# Tuning a nanobody against a DUF1934 protein

The target is a DUF1934 domain-containing protein, or possibly one domain of it: MKIRMRNTIQFDEQLEVIDQLYDVEVHEKGDYSYLLFYNEEKEKVVIKFHGQELVMSRFSNPKTIMRFLKDSDSLAYIPTPMGMQEFIIQTNRYQVDGQKIELDYQLQNQEGHPFASYQLEITWG

The starting nanobody, numbered sequentially along its chain: QVQLQESGGGLVQAGGSLRLSCAASGTIRSAFYIGWYRQAPGKERELVASIIFRDIINYADSVKGRFTISRDNAKNTVYLQMNSLKPEDTAVYYCAVSFTGDILTYIKHLYWGQGTQVTVSS

In silico complex, binder last:
Amino acid sequence: MKIRMRNTIQFDEQLEVIDQLYDVEVHEKGDYSYLLFYNEEKEKVVIKFHGQELVMSRFSNPKTIMRFLKDSDSLAYIPTPMGMQEFIIQTNRYQVDGQKIELDYQLQNQEGHPFASYQLEITWG
Amino acid sequence: QVQLQESGGGLVQAGGSLRLSCAASGTIRSAFYIGWYRQAPGKERELVASIIFRDIINYADSVKGRFTISRDNAKNTVYLQMNSLKPEDTAVYYCAVSFTGDILTYIKHLYWGQGTQVTVSS
Repeated sequence: MKIRMRNTIQFDEQLEVIDQLYDVEVHEKGDYSYLLFYNEEKEKVVIKFHGQELVMSRFSNPKTIMRFLKDSDSLAYIPTPMGMQEFIIQTNRYQVDGQKIELDYQLQNQEGHPFASYQLEITWG
Repeated sequence: QVQLQESGGGLVQAGGSLRLSCAASGTIRSAFYIGWYRQAPGKERELVASIIFRDIINYADSVKGRFTISRDNAKNTVYLQMNSLKPEDTAVYYCAVSFTGDILTYIKHLYWGQGTQVTVSS
């Protein structure tokens, strides 16, 4: 079973597409679905989601956690050489339909200024 | 695959200035992290200056007010302007970058340059 993660990143007038394919395990527990895979750096990645929320955990050291909420802002905690950095996630679109997730979001600094726009499509099967 | 090459190092007297350049083989416009590091003999590599998400700039305390990190996206080049150089600034200087690769970030996977020697004489 495969997961495809395609992220279209708009930074100023530039578009970059990152398209990645991994082997995935799919699990259901309670109201949540789980997608488990290993990235190219052999780190475990867990995507936990339902129709209103998605939490991505990348098991780096320290761990990266990004939480997306369909109708509100949330936080990302991203490790950097300067320590953990906190960013605001503004989710502009979150749709779960069958084995497809469409997630449009922006990252913002602490003053609310957007840095880049992301269109992430996740498919599995 | 990104390749980085530093230049602009050399021998300079204390109080002098150097401008280091780091040329990238690919675009740095979408780089999540850009950093300058240095390593003196017998010491661990240390962060000197960084840019995160183009607008979060940080400097090590030892270089604040003397060094300036910048970039020219059209030339795919990162710069470190080093003013008022001191003998303790003597080191090999490295640039490093990371890109957003899966959902957000490649911070753990840094692409490194080969380094350029800076020697500050008293």

Every structure and binding outcome here comes from computation, not measurement.

## 1. S30D

Ser30, in the binder's CDR1, hydrogen-bonds to the target's Glu16. Is S30D a predicted gain or loss for binding?

A loss. The variant finds no reliable pose, plausibly because aspartate puts a negative charge beside an acidic partner. We keep the starting design as the baseline.

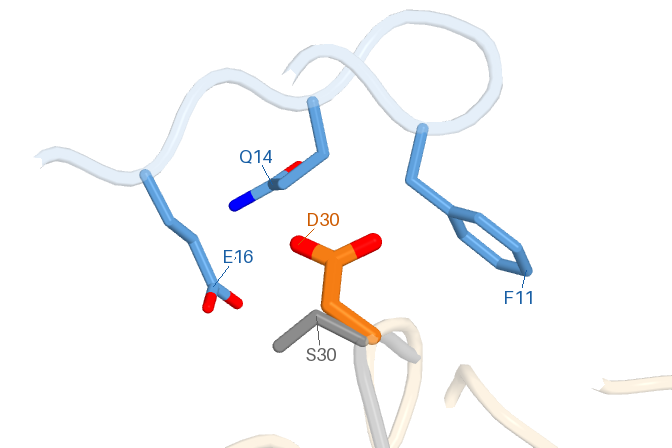
S30D overlaid on the earlier pose, with the old side chain gray, the new one orange and target residues Phe11, Gln14 and Glu16 blue. The close-ups each come from a single predicted structure, whose polar contacts are dashed; only those that persist from model to model count as bonds in the text.

## 2. F32Y + L104D

Phe32 in CDR1 rests against the target's Ile78 and Phe87, and Leu104 in CDR3 against its Met66. What is the predicted effect of F32Y + L104D?

Strongly positive, and this becomes the baseline. The binder shifts: Tyr32 now meets the target's Phe11, Asp104 forms a salt bridge with its Arg58, and CDR3's Thr100 and Gly101 hydrogen-bond to its Glu16. These polar anchors may secure the new pose, though this step cannot divide the credit.

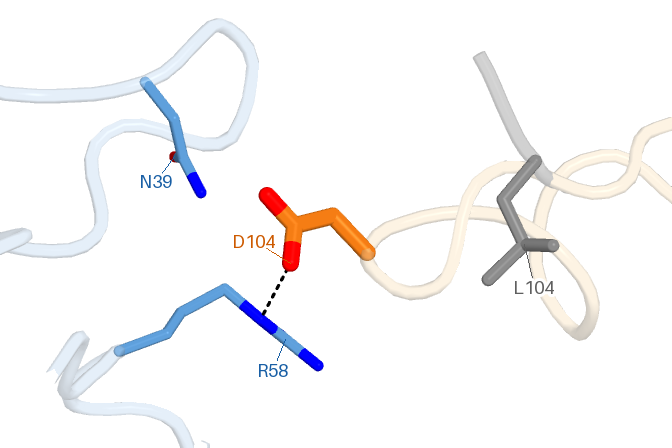
L104D near target Asn39 and Arg58, with the old binder overlaid on the new pose.

## 3. A31V + Y59Q

Ala31 in CDR1 only grazes the target's Phe11, as Tyr59 in CDR2 does its Met82. Is A31V + Y59Q predicted to at least match the baseline?

No, it falls far short, with no convincing pose. Such faint contacts don't explain the drop; an effect on loop shape is possible.

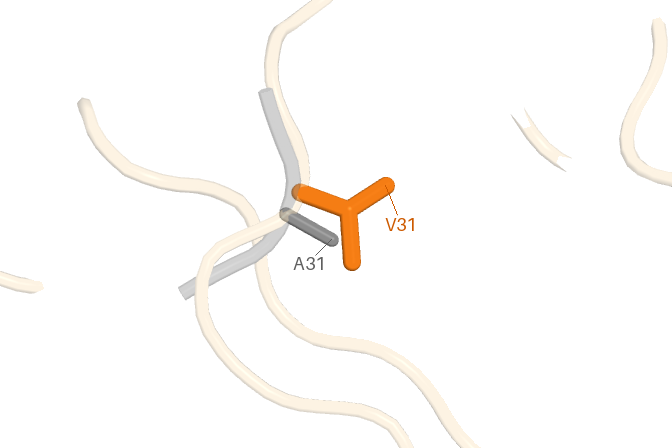
A31V overlaid on the earlier pose, with no target residue close enough to draw.

## 4. Y33S + S50K

The binder's Tyr33 lies against the target's Pro81, while Ser50 brushes the neighboring Met82. Should we expect Y33S + S50K to be a downgrade?

Yes, a large one, and the model cannot place the binder with confidence. Removing a ring and adding a long, charged side chain could each be costly beside this nonpolar target loop.

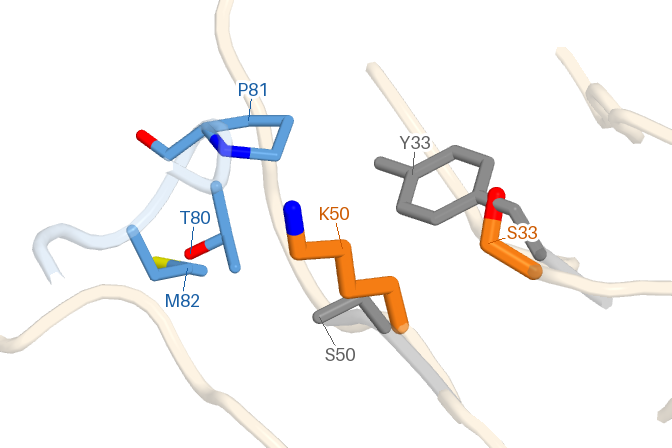
Y33S + S50K overlaid on the earlier pose, near target Thr80, Pro81 and Met82.

## 5. T100I + Y106L

In CDR3, Thr100 hydrogen-bonds to the target's Glu16, and Tyr106 to the backbone of its Pro79. Does T100I + Y106L bring a predicted gain or loss?

A heavy loss. The pose moves, putting Ile100 against the target's Phe11, Phe115 and Tyr118, and Leu106 against its Met66, Ile78 and Leu107. Neither side chain can hydrogen-bond, and the new hydrophobic contacts apparently don't compensate for the rearrangement.

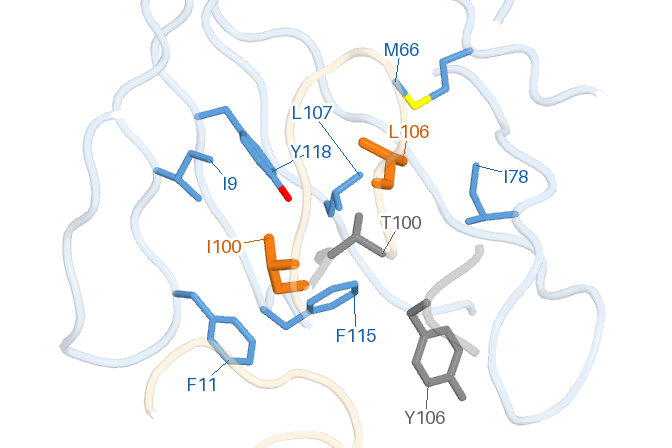
T100I + Y106L near target Phe11, Met66, Ile78 and Tyr118, with the old binder overlaid on the new pose.

## 6. D104L

The binder's Asp104 lies against the target's Arg58 and pairs with its charge. How does D104L affect predicted binding?

Very negatively, leaving no dependable pose. This undoes half of step 2 and shows that Tyr32 alone cannot sustain that gain. The salt bridge is the likely missing piece.

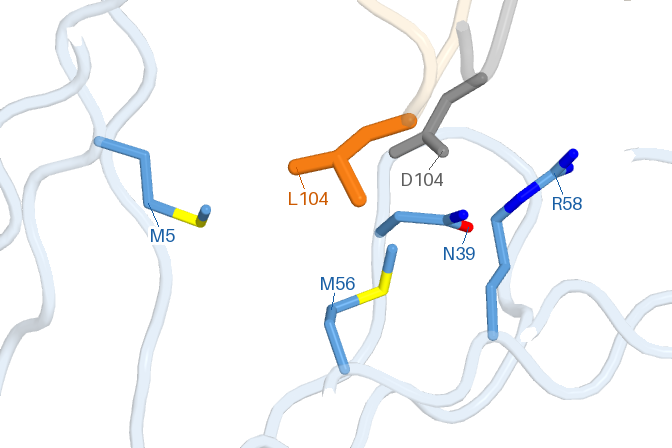
D104L with target Met5, Asn39, Met56 and Arg58.

## 7. Y32D + F53I

The binder's Tyr32 touches the target's Phe11, and Phe53 in CDR2 nestles against its Phe87 and Phe115. Does Y32D + F53I clear the bar set by the baseline?

No, the prediction is far worse and the placement uncertain. Two rings disappear from an aromatic patch and a charge arrives, so either change could be responsible.

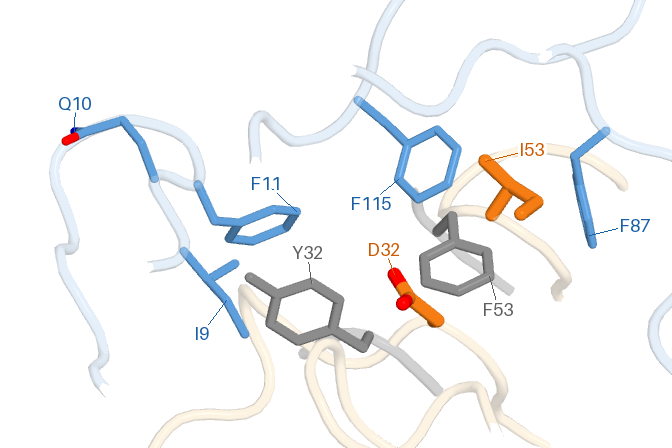
Y32D + F53I with target Phe11, Phe87 and Phe115.

## 8. K108R

Lys108 in CDR3 leans on the target's Glu41 and forms a salt bridge with Glu43, close to the like-charged Arg58. Is K108R a predicted downgrade?

No, essentially a lateral move, so the baseline stays. Arginine keeps the same contacts, suggesting that either positive side chain serves here.

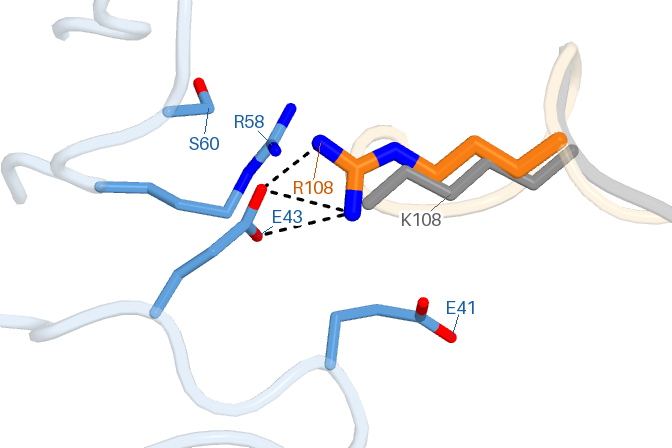
K108R with target Glu41, Glu43, Arg58 and Ser60.

## 9. R29D + F53I

Arg29 in CDR1 forms a salt bridge with the target's Asp12, and the binder's Phe53 touches target Phe87 and Phe115. Would R29D + F53I be a gain or a loss?

A large predicted loss. Ile53 still reaches both rings, but Asp29 makes only glancing contact with the target's Phe11 and Asp12. Charge repulsion, a poorer fit without the binder's ring, or both could be at work.

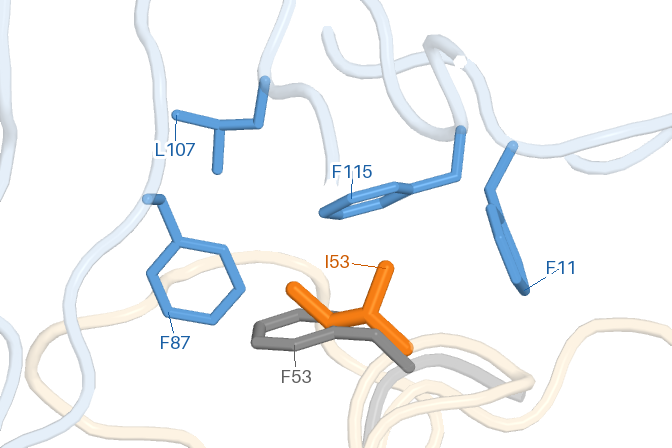
F53I with target Phe11, Phe87, Leu107 and Phe115.

## 10. R29K + K108R

The binder's Arg29 and Lys108 pair with the target's Asp12 and Glu43, respectively. What is the predicted effect of R29K + K108R?

Neutral, and we keep the baseline. Arg108 holds its salt bridge, while Lys29 only skims the target. The bridge from position 29 therefore looks dispensable, at least while the charge stays positive.

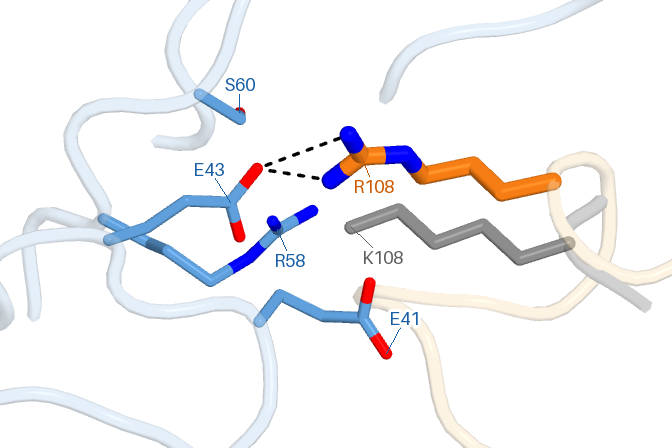
K108R with target Glu41, Glu43, Arg58 and Ser60.

## 11. I103N + Y106W

Ile103 in CDR3 sits among the target's Met66, Ile78, Leu107 and Tyr118, and the binder's Tyr106 hydrogen-bonds to the target backbone at Pro79. Is I103N + Y106W expected to do as well as the baseline?

No, it misses by a wide margin and has no trustworthy pose. Polar asparagine seems ill suited to that greasy pocket, though tryptophan's bulk may also contribute.

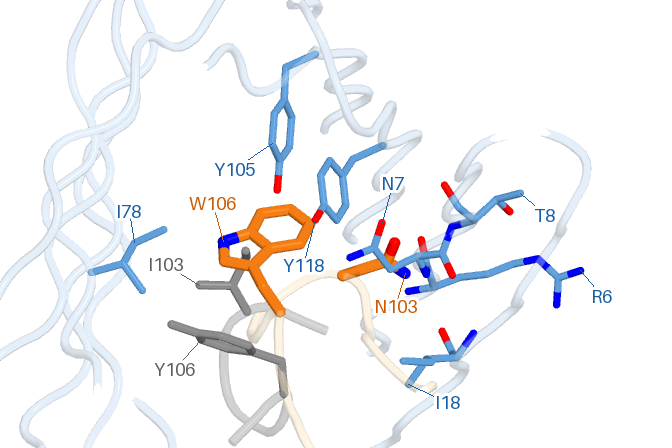
I103N + Y106W overlaid on the earlier pose, with target residues including Ile18, Ile78 and Tyr118.

## 12. Y106I

Here the binder's Tyr106, with its hydrogen bond to the backbone of target Pro79, changes alone. Should Y106I count as a downgrade?

No, a predicted upgrade, and the new baseline. Ile106 makes no lasting target contact, but the binder's Tyr32 gains a hydrogen bond to Gln14, Ile52 reaches Gln85 and Phe53 reaches Phe11, while some other contacts fade. The benefit may be indirect, through how the loops settle. It also makes T100I the likelier culprit in step 5, although leucine was never tried alone.

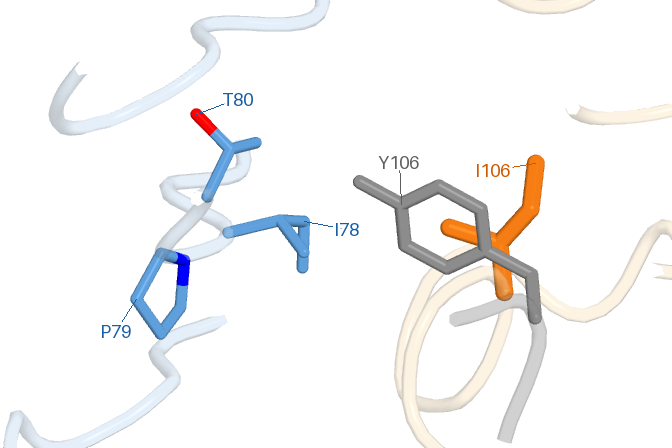
Y106I with target Ile78, Pro79 and Thr80.

## 13. Y32V

The binder's Tyr32 now both touches the target's Phe11 and hydrogen-bonds to its Gln14. Does the model see Y32V as a gain or a loss?

A loss. Valine still touches Phe11, but the hydrogen bond goes and contacts elsewhere reshuffle. Tyrosine's reach and hydroxyl probably suit this partly polar spot better.

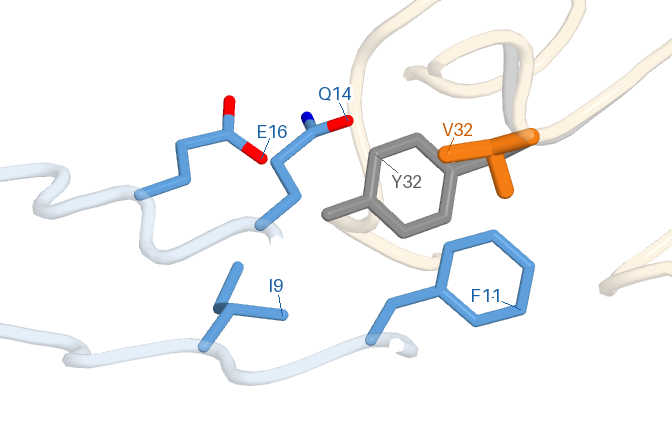
Y32V with target Ile9, Phe11, Gln14 and Glu16.

## 14. R54K + D55E

In CDR2, Arg54 touches the target's Phe11 and forms a salt bridge with its Asp12, while Asp55 has no consistent partner. What does R54K + D55E do to predicted binding?

The effect is positive, and both changes enter the baseline. Lys54 keeps the salt bridge, and Glu55 hydrogen-bonds to the target's Asn109 and rests on its Phe115. Glutamate's extra reach is a plausible reason, though neither change is tested alone.

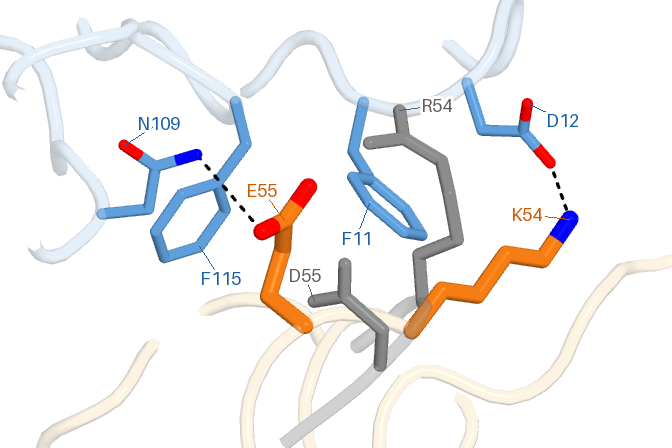
R54K + D55E with target Phe11, Asp12, Asn109 and Phe115.

## 15. Y59S

The binder's Tyr59 has only a marginal contact with the target's Met82. Does Y59S meet the baseline's standard?

Yes, it is predicted to match it, though we don't carry it forward. Serine is just as peripheral, so the ring seems unnecessary. That casts suspicion on A31V in step 3, without clearing Y59Q.

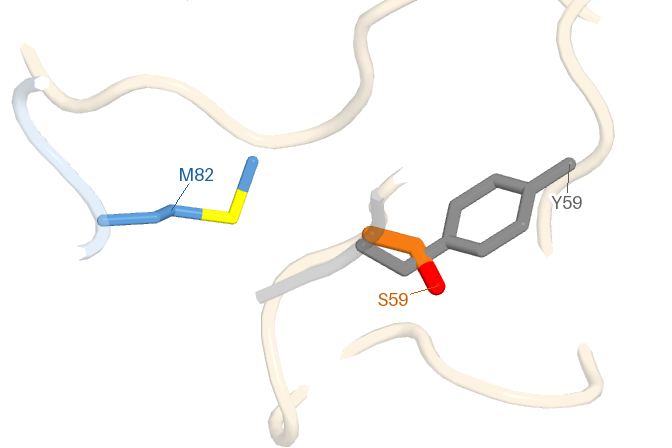
Y59S with target Met82.

## 16. G101A

The backbone of Gly101 in CDR3 hydrogen-bonds to the target's Glu16 and Tyr118. Is G101A a downgrade in the prediction?

Yes, a severe one. Both bonds survive, but the binder's Ile52 loses touch with target Gln85 and Phe87, amid other rearrangements. The contacts don't fully explain so large a drop; the loop may need glycine's small size or backbone freedom.

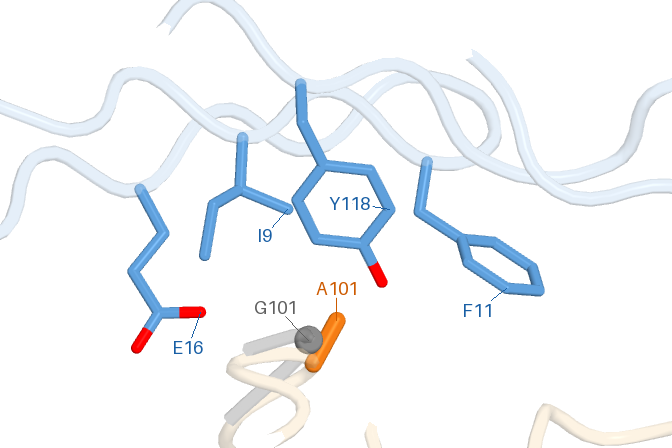
G101A with target Ile9, Phe11, Glu16 and Tyr118.

## 17. Y32F + I107E

The binder's Tyr32 sits against the target's Phe11, and Ile107 in CDR3 against its Thr80. Is Y32F + I107E a computed gain or loss?

A big loss. Phe32 keeps its contact, but Glu107 merely brushes the target's Pro79 and Pro81, and the binder's Phe53 parts from Phe87. A charge beside those prolines may fit poorly, though the missing hydroxyl at 32 could also matter.

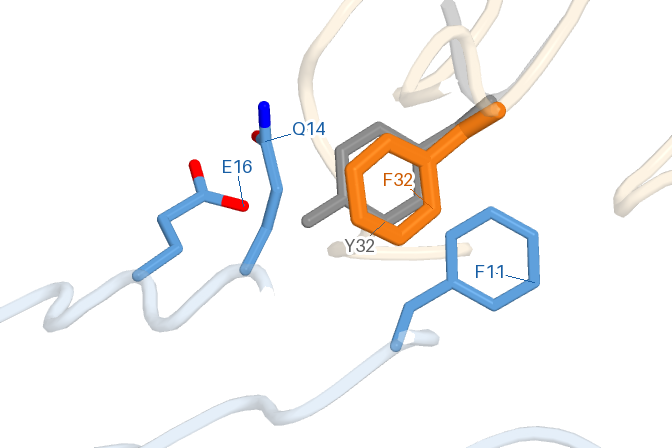
Y32F with target Phe11, Gln14 and Glu16.

## 18. R29Y + I103T

The binder's Arg29 now only grazes the target's Gln14, while Ile103 fits against its Met66, Phe87 and Leu107. What is the expected effect of R29Y + I103T?

Sharply negative, with no credible pose. As in step 11, a polar residue at 103 probably leaves the hydrophobic pocket unsatisfied, but again it comes with a second change.

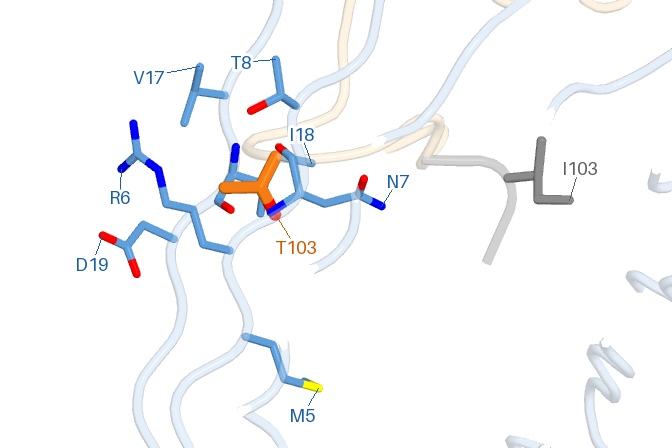
I103T overlaid on the earlier pose, with target residues including Asn7, Thr8 and Ile18.

## What this target wants

The best design comes from step 14 and carries F32Y + R54K + D55E + L104D + Y106I. It has a confidently modelled interface and is predicted to bind far better than the start.

Its sequence: QVQLQESGGGLVQAGGSLRLSCAASGTIRSAYYIGWYRQAPGKERELVASIIFKEIINYADSVKGRFTISRDNAKNTVYLQMNSLKPEDTAVYYCAVSFTGDIDTIIKHLYWGQGTQVTVSS

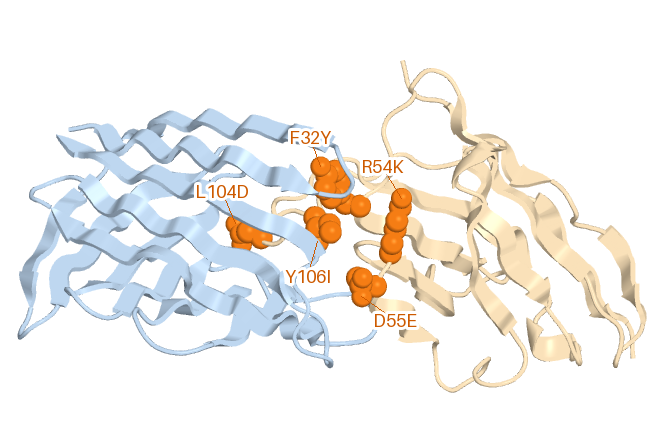
The final complex, target pale blue and binder pale orange, with side chains that differ from the start as orange spheres.

The predictions favor a hydrophobic center. The binder's Phe53 sits among the target's Phe11, Phe87, Leu107 and Phe115, with Ile52 and Ile56 also on Phe87. The binder's Ile103 covers target Met66, Phe87 and Leu107, and its Ile107 meets Thr80. Every variant altering binder position 53, 103 or 107 fares badly, though always with a second change. At 32, tyrosine against target Phe11 does best.

Around that center, they favor matched polar partners. The clearest case is the binder's Asp104 with the target's Arg58. Positive side chains at binder positions 54 and 108 pair with target Asp12 and Glu43, while Glu55 reaches target Asn109. The binder's Thr100 and Gly101 both hydrogen-bond to Glu16.

Position 59 tolerates serine, and 106 does better as isoleucine than tyrosine despite losing a hydrogen bond. The predictions argue against acids at binder positions 29 and 30, near the target's Asp12 and Glu16, against polar residues in the hydrophobic center, and against even one added methyl group at Gly101.